Sequence edits at the interface of a nanobody and a YgiT-type zinc finger protein

The target is a YgiT-type zinc finger protein, or one domain of it: MQRKRKNMMDTCIWCKNSKLRDGETDIEVNIAGEVVIFPGIKCKICPECGEKYYDADSEQQKHIDEITHRLHTHYKSLHLRRKLSRSGDSLLLRIPRDVEREYGLNENIEVEISAYDKKKIIIEVV

The starting nanobody, numbered sequentially along its chain, is: QVQLQESGGGLVQPGGSLRLSCAASGTFSVFSILGWYRQAPGKERELVASIDIAFSPSYAESVEGRFTISRDNVKNTLYLQMNSLKPEDTAMYYCRDDYYDSWGQGTQVTVSS

Co-folded model of the target and the binder:
């Protein structure tokens, strides 16, 4: 006896007698503070309440789960917390090595610094 | 796959409050619909609250206005804040991740004077 029954939901968790229907939807998710949209995702939909269900064992979901894991790791590496330090009369922000490598930064690179909303400092490679 | 463990149950007087926690051994999937179920003696297990991938909560009529479900994806923890508890809320409470079809072992909530 196989366990396929538990991986494919037949009914809605709220609408006990409602058989789920095949469907597709665009999904907006937050991954480590970044909004990501997955278009055209196959799912099962409750025709009574509209709730959507996804089969974790499907090839679609296995692929998406891999992508979301990689994006989570990537976006977390871009949200770093650092204390400023002082050298003489100047404050310093050390560029993390991962950012240095990703953007190809070195001492020959020129950047433009702009202040935004007193909460953001934007550094752009010129 | 995640492993789930409930905590926060206990004995409380009518009108009291409890906060249940469900800790996951790993990261919840962004596709997980998480839920709290309960089973009273002699009754079937029933869904009392769920929170979907858009963090939209749903509640059984019997608990609406009194219970609040929430999830913290940083801590990988699902919560159920239970206020204005009644004797009929007495049950074993289970958390579930429907995407993986994973269940916790349960935590007992008992409401009596």
């Amino acid at each position: 006896m196989q366990r396929k029954r538990k991986n494919m939901m037949d009914t809605c968790i709220w609408c006990k007698n409602s058989k789920l229907r095949d469907g597709e939807t665009d999904i907006e998710v937050n991954i480590a503070g970044e909004v990501v949209i997955f278009p055209g995702i196959k799912c099962k939909i409750c025709p009574e309440c509209g709730e959507k269900y996804y089969d974790a064992d499907s090839e679609q979901q296995k692929h998406i789960d891999e992508i979301t894991h990689r994006l989570h790791t990537h976006y977390k590496s871009l949200h770093l917390r650092r204390k400023l330090s002082r050298s003489g009369d100047s404050l310093l922000l050390r560029i993390p090595r991962d950012v240095e490598r990703e953007y190809g930064l070195n001492e020959n690179i020129e950047v433009e610094i702009s202040a935004y909303d007193k909460k953001k400092i934007i550094i752009e490679v010129v | 796959q995640v492993q789930l463990q409930e905590s926060g149950g206990g004995l409380v007087q009518p009108g009291g409050s409890l906060r249940l926690s469900c800790a996951a051994s790993g990261t919840f999937s962004v596709f997980s619909i998480l839920g709290w179920y309960r089973q009273a003696p002699g009754k079937e297990r029933e869904l009392v609250a769920s929170i979907d991938i858009a963090f939209s909560p749903s509640y059984a009529e019997s608990v609406e206005g009194r219970f609040t479900i929430s999830r913290d994806n940083v801590k990988n923890t699902l919560y159920l804040q239970m206020n204005s508890l009644k004797p009929e809320d007495t049950a074993m409470y289970y958390c579930r991740d429907d995407y993986y079809d994973s269940w916790g072992q349960g935590t007992q909530v008992t409401v009596s004077s």

All structures here are modeled, and the effects on binding are computed estimates that no experiment has tested.

The first mutant, S29R/D98R, places arginines in the binder's CDR1 and CDR3, where S29 grazes target D65 and D98 grazes target Y53. It scores far below the starting sequence, which remains the working design. No reliable pose emerges, so neither arginine can be singled out, though both may be too long for their surroundings.

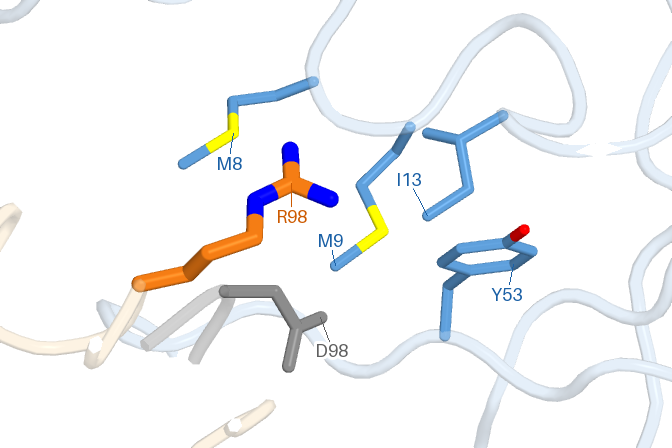
D98R near target M8, M9, I13 and Y53, with the old side chain in gray, the new one in orange and target residues in blue. Each close-up shows one of several predicted models, with close polar atoms joined by dashes; a bond that most other predictions lack is treated as absent in the text.

S50R/Y59Q alters CDR2, where S50 hydrogen-bonds to and rests against target W14, which Y59 only brushes. Predicted binding is reduced, and the edits are dropped. The model cannot place this mutant with confidence, leaving the cause open.

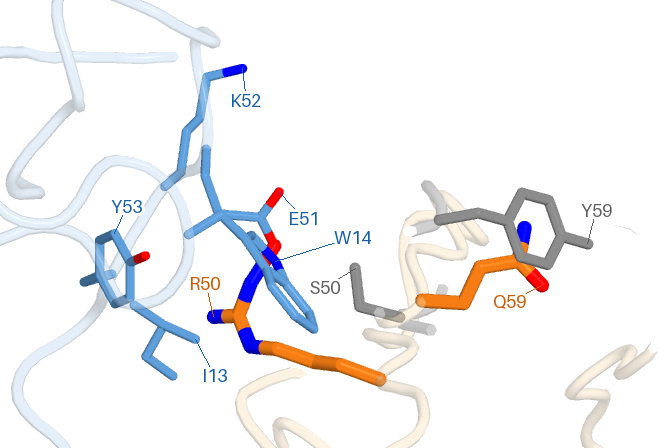
S50R/Y59Q beside target I13, W14, E51, K52 and Y53.

Also in CDR2, I53L/A54E/S58K replaces an isoleucine lying on target Y54, an alanine without a steady partner and a serine against target W14. Predicted binding is improved, and this becomes the working design. K58 keeps the W14 contact and adds a salt bridge to target E51, while L53 only skims target V29 and E54 has no stable contact. Lysine plausibly suits the site because its hydrocarbon stem can lie on the indole while its charge reaches the glutamate, although the edits are not tested separately.

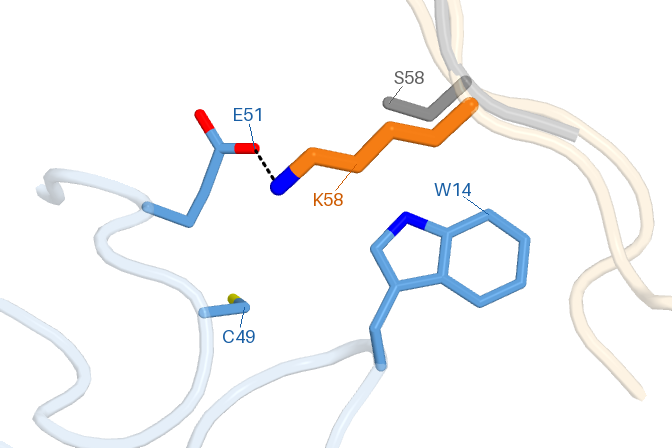
S58K with target W14, C49 and E51.

I33V/K58L shortens the CDR1 residue that sits against target E51 and Y53, and replaces the lysine that spans target W14 and E51. The predicted loss is large, and the mutant is set aside. There is no dependable pose, but leucine cannot form the salt bridge and valine has less reach, so the hold on E51 may weaken from two sides.

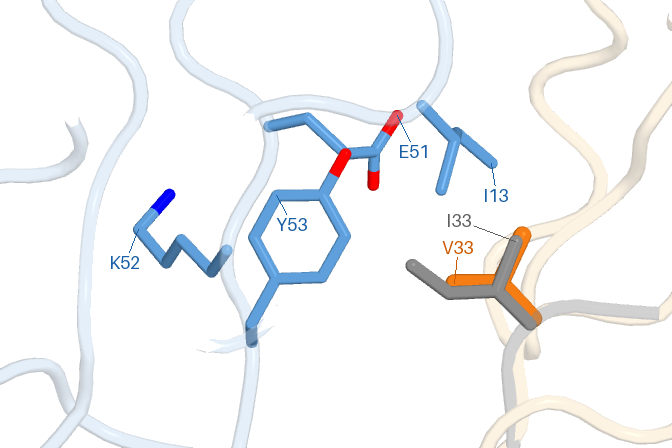
I33V, laid onto the earlier design's pose, with target I13, E51, K52 and Y53.

In T27I/D98F, the CDR1 threonine being replaced has no regular partner, and the CDR3 aspartate now lies against target M8. The mutant scores above the working design and takes its place. I27 meets target H69 and F98 meets target I13. Binder S29 also gains a hydrogen bond to target D65, while binder V30 and L53 settle on target T68 and Y54, respectively. The likely benefit is added nonpolar contact, shared in unknown proportion between the edits.

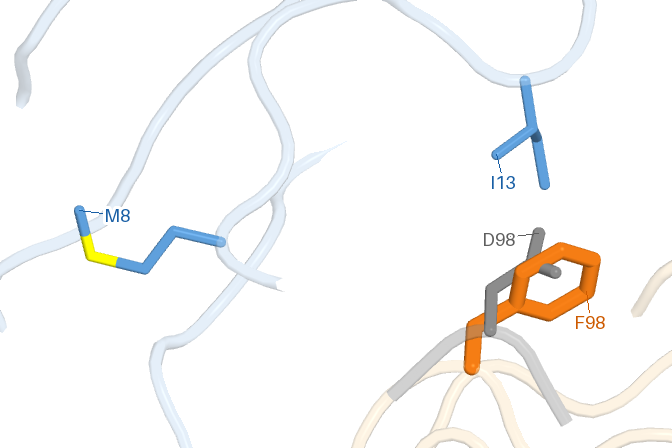
D98F with target M8 and I13.

L53G/F98L removes the side chain resting on target Y54 and makes the one on target I13 aliphatic. Predicted binding is unchanged, so the working design stands. L98 still covers I13, whereas G53 makes no lasting contact, and the contacts of binder V30 with target T68 and binder D52 with target E51 lapse. Neither the leucine at 53 nor a ring at 98 appears essential.

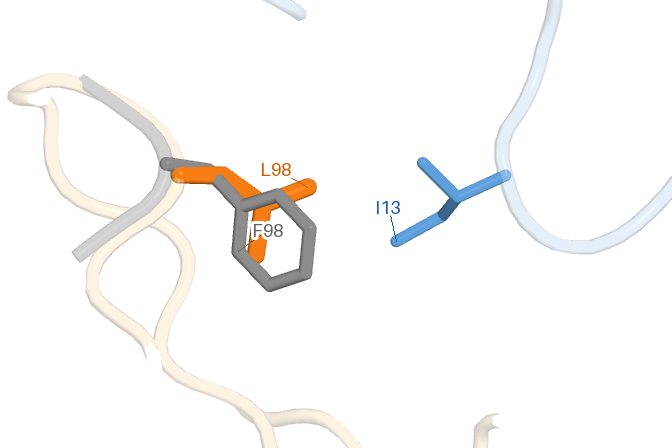
F98L against target I13.

S50R/L53G/Y100M changes the binder residues touching target W14, Y54 and A56, respectively. It scores below the working design and is not kept. R50 stays against W14 and forms a salt bridge with target E51, but loses the serine's hydrogen bond, and binder A60 leaves W14. G53 has no steady partner, and M100 only grazes target R5 and A56. Since L53G was tolerated in the previous mutant, suspicion falls on the other two edits.

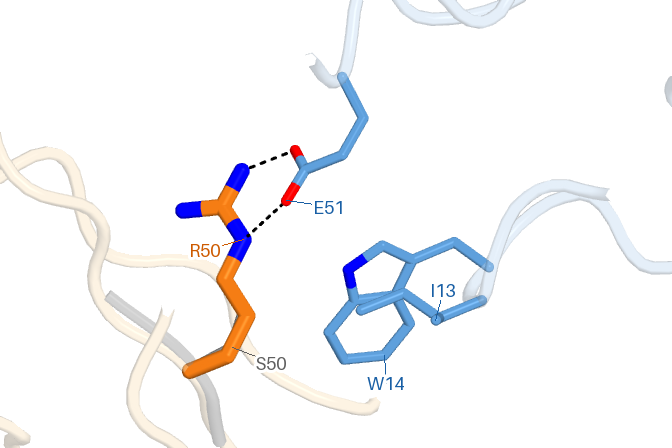
S50R with target I13, W14 and E51.

F31H/S50Q/F98D alters the CDR1 phenylalanine nestled among target I41, Y54, Q61 and I64, together with the serine on target W14 and the phenylalanine on target I13. Predicted binding is sharply reduced, and the mutant is discarded. No credible pose is found. Putting polar groups in place of two hydrophobic rings is a reasonable explanation, though the glutamine may contribute.

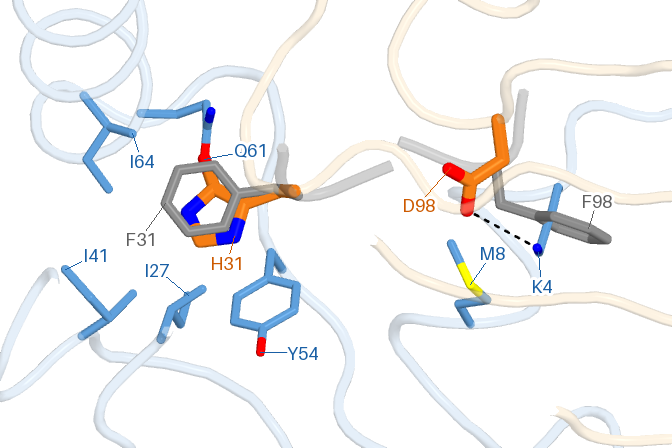
F31H/F98D among target K4, M8, I27, I41, Y54, Q61 and I64.

S29T/Y100H adds a methyl group to the serine bonded to target D65 and exchanges the tyrosine on target A56. The result is a large predicted loss, and the working design is retained. T29 keeps its hydroxyl yet scarcely reaches D65, and H100 has no consistent contact. Binder I27 and V30 also lose target H69 and T68, suggesting that CDR1 no longer sits properly on the helix, perhaps because threonine is branched.

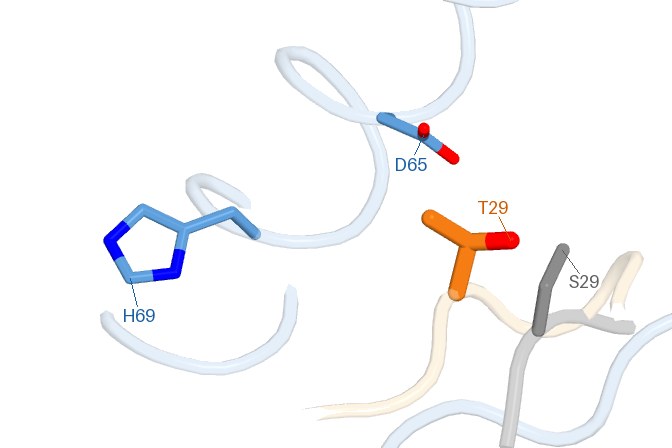
S29T near target D65 and H69.

S29Y/I33W/Y100M replaces the serine at target D65, the isoleucine on target E51 and Y53, and the tyrosine on target A56. This mutant scores far below the working design and is abandoned. The pose is too uncertain to read, but two large rings in place of smaller CDR1 side chains could well crowd the interface.

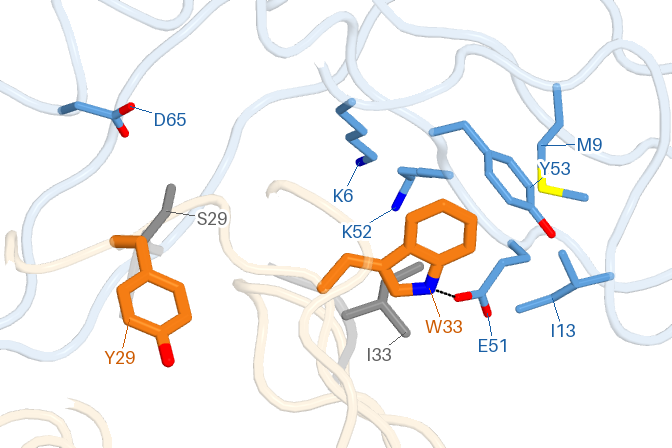
I33W/S29Y near target K6, M9, I13, E51, K52, Y53 and D65.

I27T/I33K restores threonine where isoleucine meets target H69, and puts lysine where isoleucine meets target E51 and Y53. It scores level with the working design and is not adopted. T27 hardly touches H69, while K33 stays on Y53, forms a salt bridge with E51 and hydrogen-bonds to the backbone of target K52. These changes may offset each other, and position 33 appears to accept a long, charged side chain.

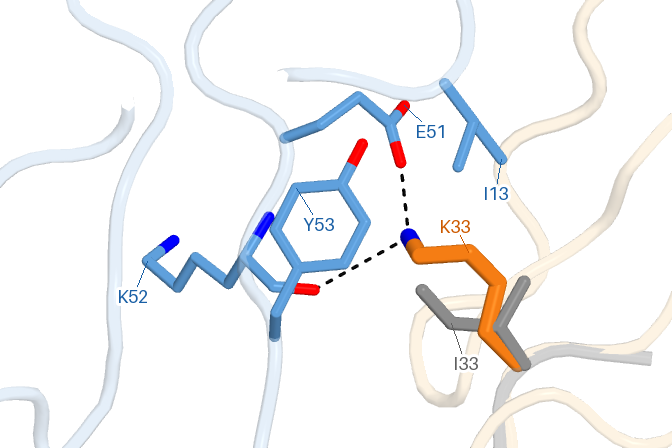
I33K with target I13, E51, K52 and Y53.

Within CDR2, L53S/P57A replaces the leucine on target Y54 and a proline with no steady contact. There is no appreciable predicted gain or loss, and the working design carries on. Neither new residue engages the target, which again suggests that leucine 53 contributes little.

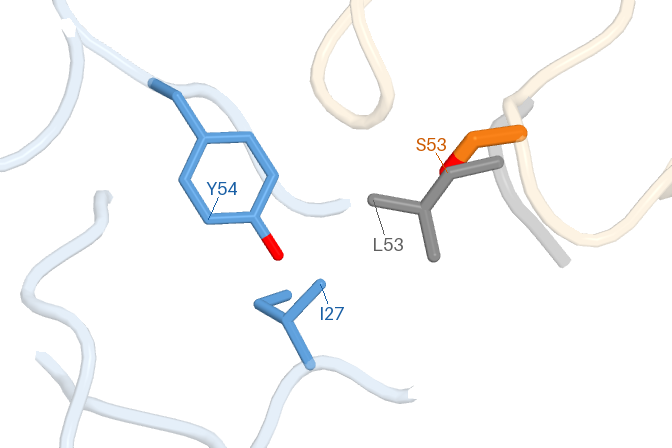
L53S near target I27 and Y54.

S50R/F98V revisits the serine bonded to target W14 and the phenylalanine on target I13. Predicted binding is essentially unchanged, and neither edit is carried forward. V98 contacts target I13 and Y53, and R50 lies on target I13 and W14. R50 pairs with target E51 as binder K58 loses that salt bridge, so one ion pair seems simply to replace another. Arginine can thus be accommodated here, hinting that its companion edits mattered in the earlier losses.

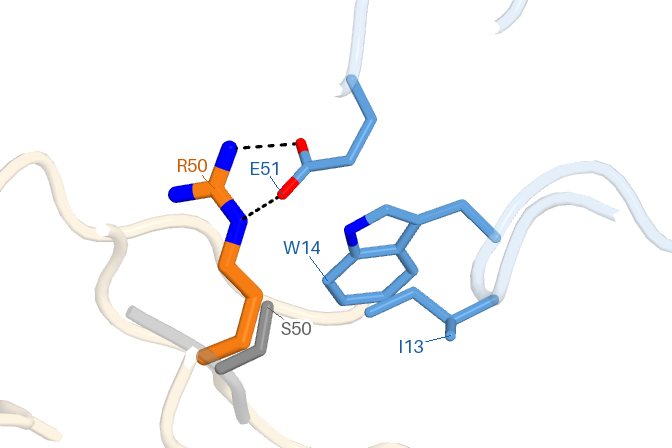
S50R alongside target I13, W14 and E51.

S29P/F31V/F98K changes the hydrogen-bond donor to target D65, the ring in the pocket around target Y54 and I64, and the ring on target I13. Predicted binding falls steeply, and the edits are rejected. Without a trustworthy pose the cause is a matter of inference: proline has no hydroxyl, valine would underfill the pocket, and lysine brings charge to a nonpolar patch.

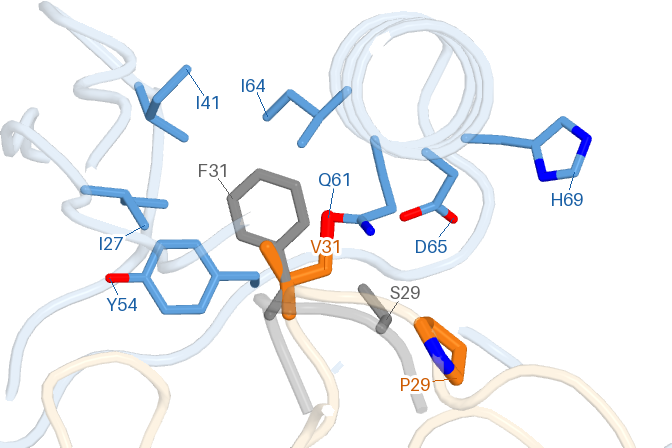
F31V/S29P among target I27, I41, Y54, Q61, I64, D65 and H69.

D52S/R96N replaces a CDR2 aspartate pressed against the like-charged target E51 and a CDR3 arginine with no stable contact. A predicted gain follows, making this the working design. S52 hydrogen-bonds to E51, while N96 remains unengaged. Binder E54 now forms a salt bridge with target K52, and binder F55 rests on target G50 and E51, although L53 leaves target Y54. Relief of charge repulsion probably lets the loop settle, but an indirect effect of R96N cannot be excluded.

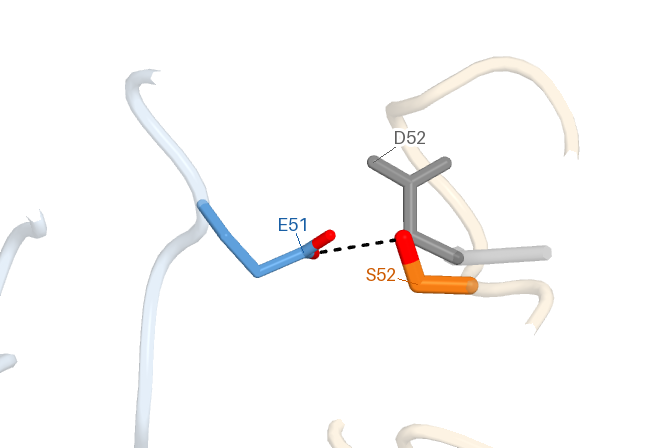
D52S beside target E51.

S29G/I33V trims the CDR1 side chains that bond to target D65 and lie against target E51 and Y53. It scores far below the working design, which is kept. G29 barely reaches D65, and V33 leaves its partners and only brushes target I13. The backbone of binder V30 picks up D65, but binder Y99 loses both D65 and target Q61. The smaller residues seem to let the binder shift, disturbing CDR3 as well.

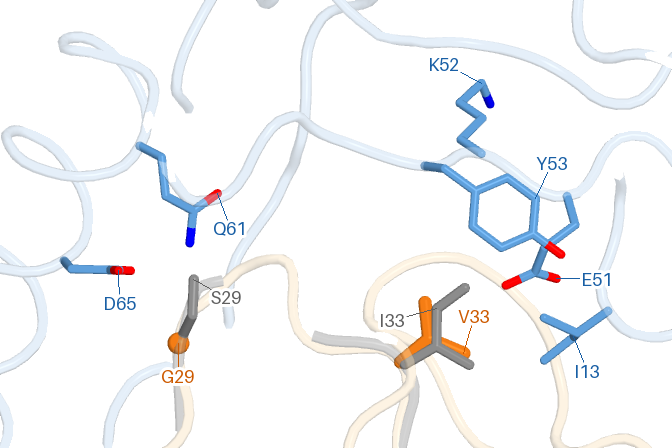
I33V/S29G, with the old binder laid onto the new pose, near target I13, E51, K52, Y53, Q61 and D65.

F31Y/F55W/Y59K edits three aromatic residues: F31 in the pocket of target I41, Y54, Q61 and I64, F55 on target G50 and E51, and Y59 at the edge of target W14. Predicted binding is greatly reduced, and none of the edits is retained. W55 keeps its contacts and adds a hydrogen bond to the G50 backbone, and K59 remains peripheral. Y31, however, touches only target I27 and Y54, while binder I27 and S29 lose their hold on the helix. The added hydroxyl may not fit the pocket, displacing CDR1.

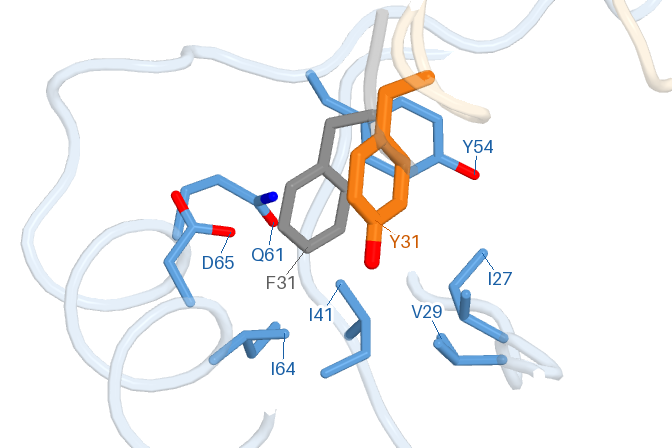
F31Y with target I27, V29, I41, Y54, Q61, I64 and D65.

S52A/L53H/F98W replaces the serine bonded to target E51, a leucine skimming target I27, E28 and V29, and the phenylalanine on target I13 and Y53. The mutant scores about even with the working design and does not replace it. A52 loses the hydrogen bond, H53 gains one to the E28 backbone, and W98 lies on target M9 and Y53. Binder F55 and Y100 lose their packing, so gains and losses may cancel. At 52, lacking a negative charge may matter more than having a hydroxyl.

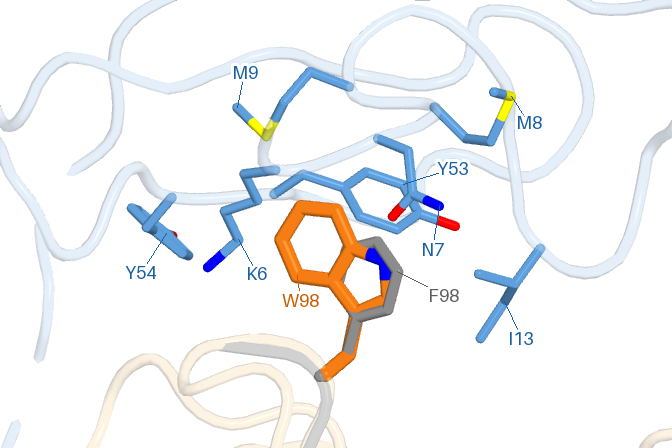
F98W among target K6, N7, M8, M9, I13, Y53 and Y54.

Y59D/Y99R/D101E changes the tyrosine grazing target W14 and two CDR3 residues. Y99 contacts target Y54, A56, Q61 and D65 and hydrogen-bonds to D65, while D101 forms a salt bridge with target R3. The predicted loss is large, and the working design stays. D59 remains marginal, R99 keeps only A56 of those four partners, and E101 loses the salt bridge. New backbone hydrogen bonds to target K4 and K6 apparently do not make up for the tyrosine's broad contact.

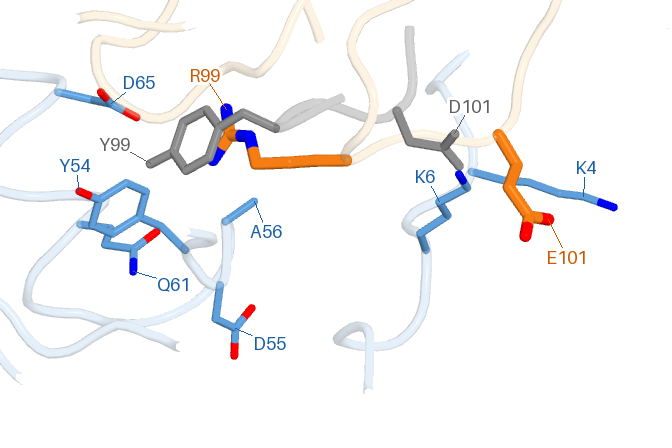
Y99R/D101E near target K4, K6, Y54, D55, A56, Q61 and D65.

The best design overall is therefore the working design, carrying T27I/D52S/I53L/A54E/S58K/R96N/D98F. It scores far above the start, with a moderately confident modeled interface.

Its sequence is: QVQLQESGGGLVQPGGSLRLSCAASGIFSVFSILGWYRQAPGKERELVASISLEFSPKYAESVEGRFTISRDNVKNTLYLQMNSLKPEDTAMYYCNDFYYDSWGQGTQVTVSS

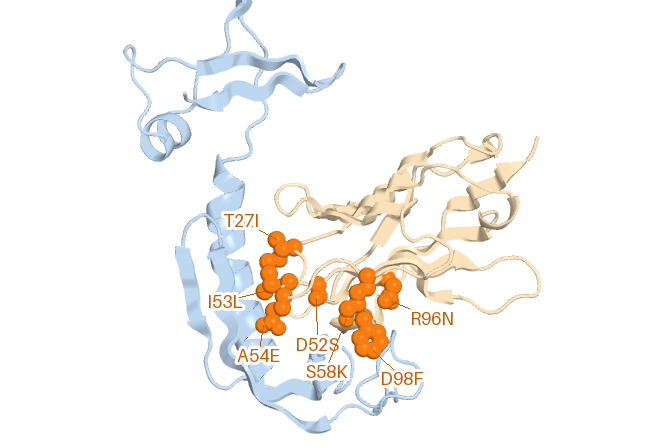
The whole final complex, with the target in pale blue, the binder in pale orange and side chains that differ from the start as orange spheres.

Because every mutant combines edits, the preferences at single positions are inferred. Along the target's helix, the predictions favor phenylalanine at binder position 31 in the pocket of target I41, Y54, Q61 and I64, serine at 29 to bond with target D65, and tyrosines at 99 and 100 around target A56 and D65. Every mutant altering one of these four scores below its working design. Isoleucine at 27 adds contact with target H69 and H72, and aspartate at 101 pairs with target R3.

Around target W14 and E51, the predictions favor lysine at binder position 58, a small neutral residue at 52, and isoleucine or lysine at 33, with serine at 50 sufficient and binder L47 and A60 resting on W14. Position 98 suits a hydrophobic side chain of almost any size near target I13 and Y53, whereas 53 is permissive. The features to avoid are a negative charge facing target E51, a charged residue at 98, valine or tryptophan at 33, and changes to the close fit at 29, 31 and 99, even seemingly conservative ones.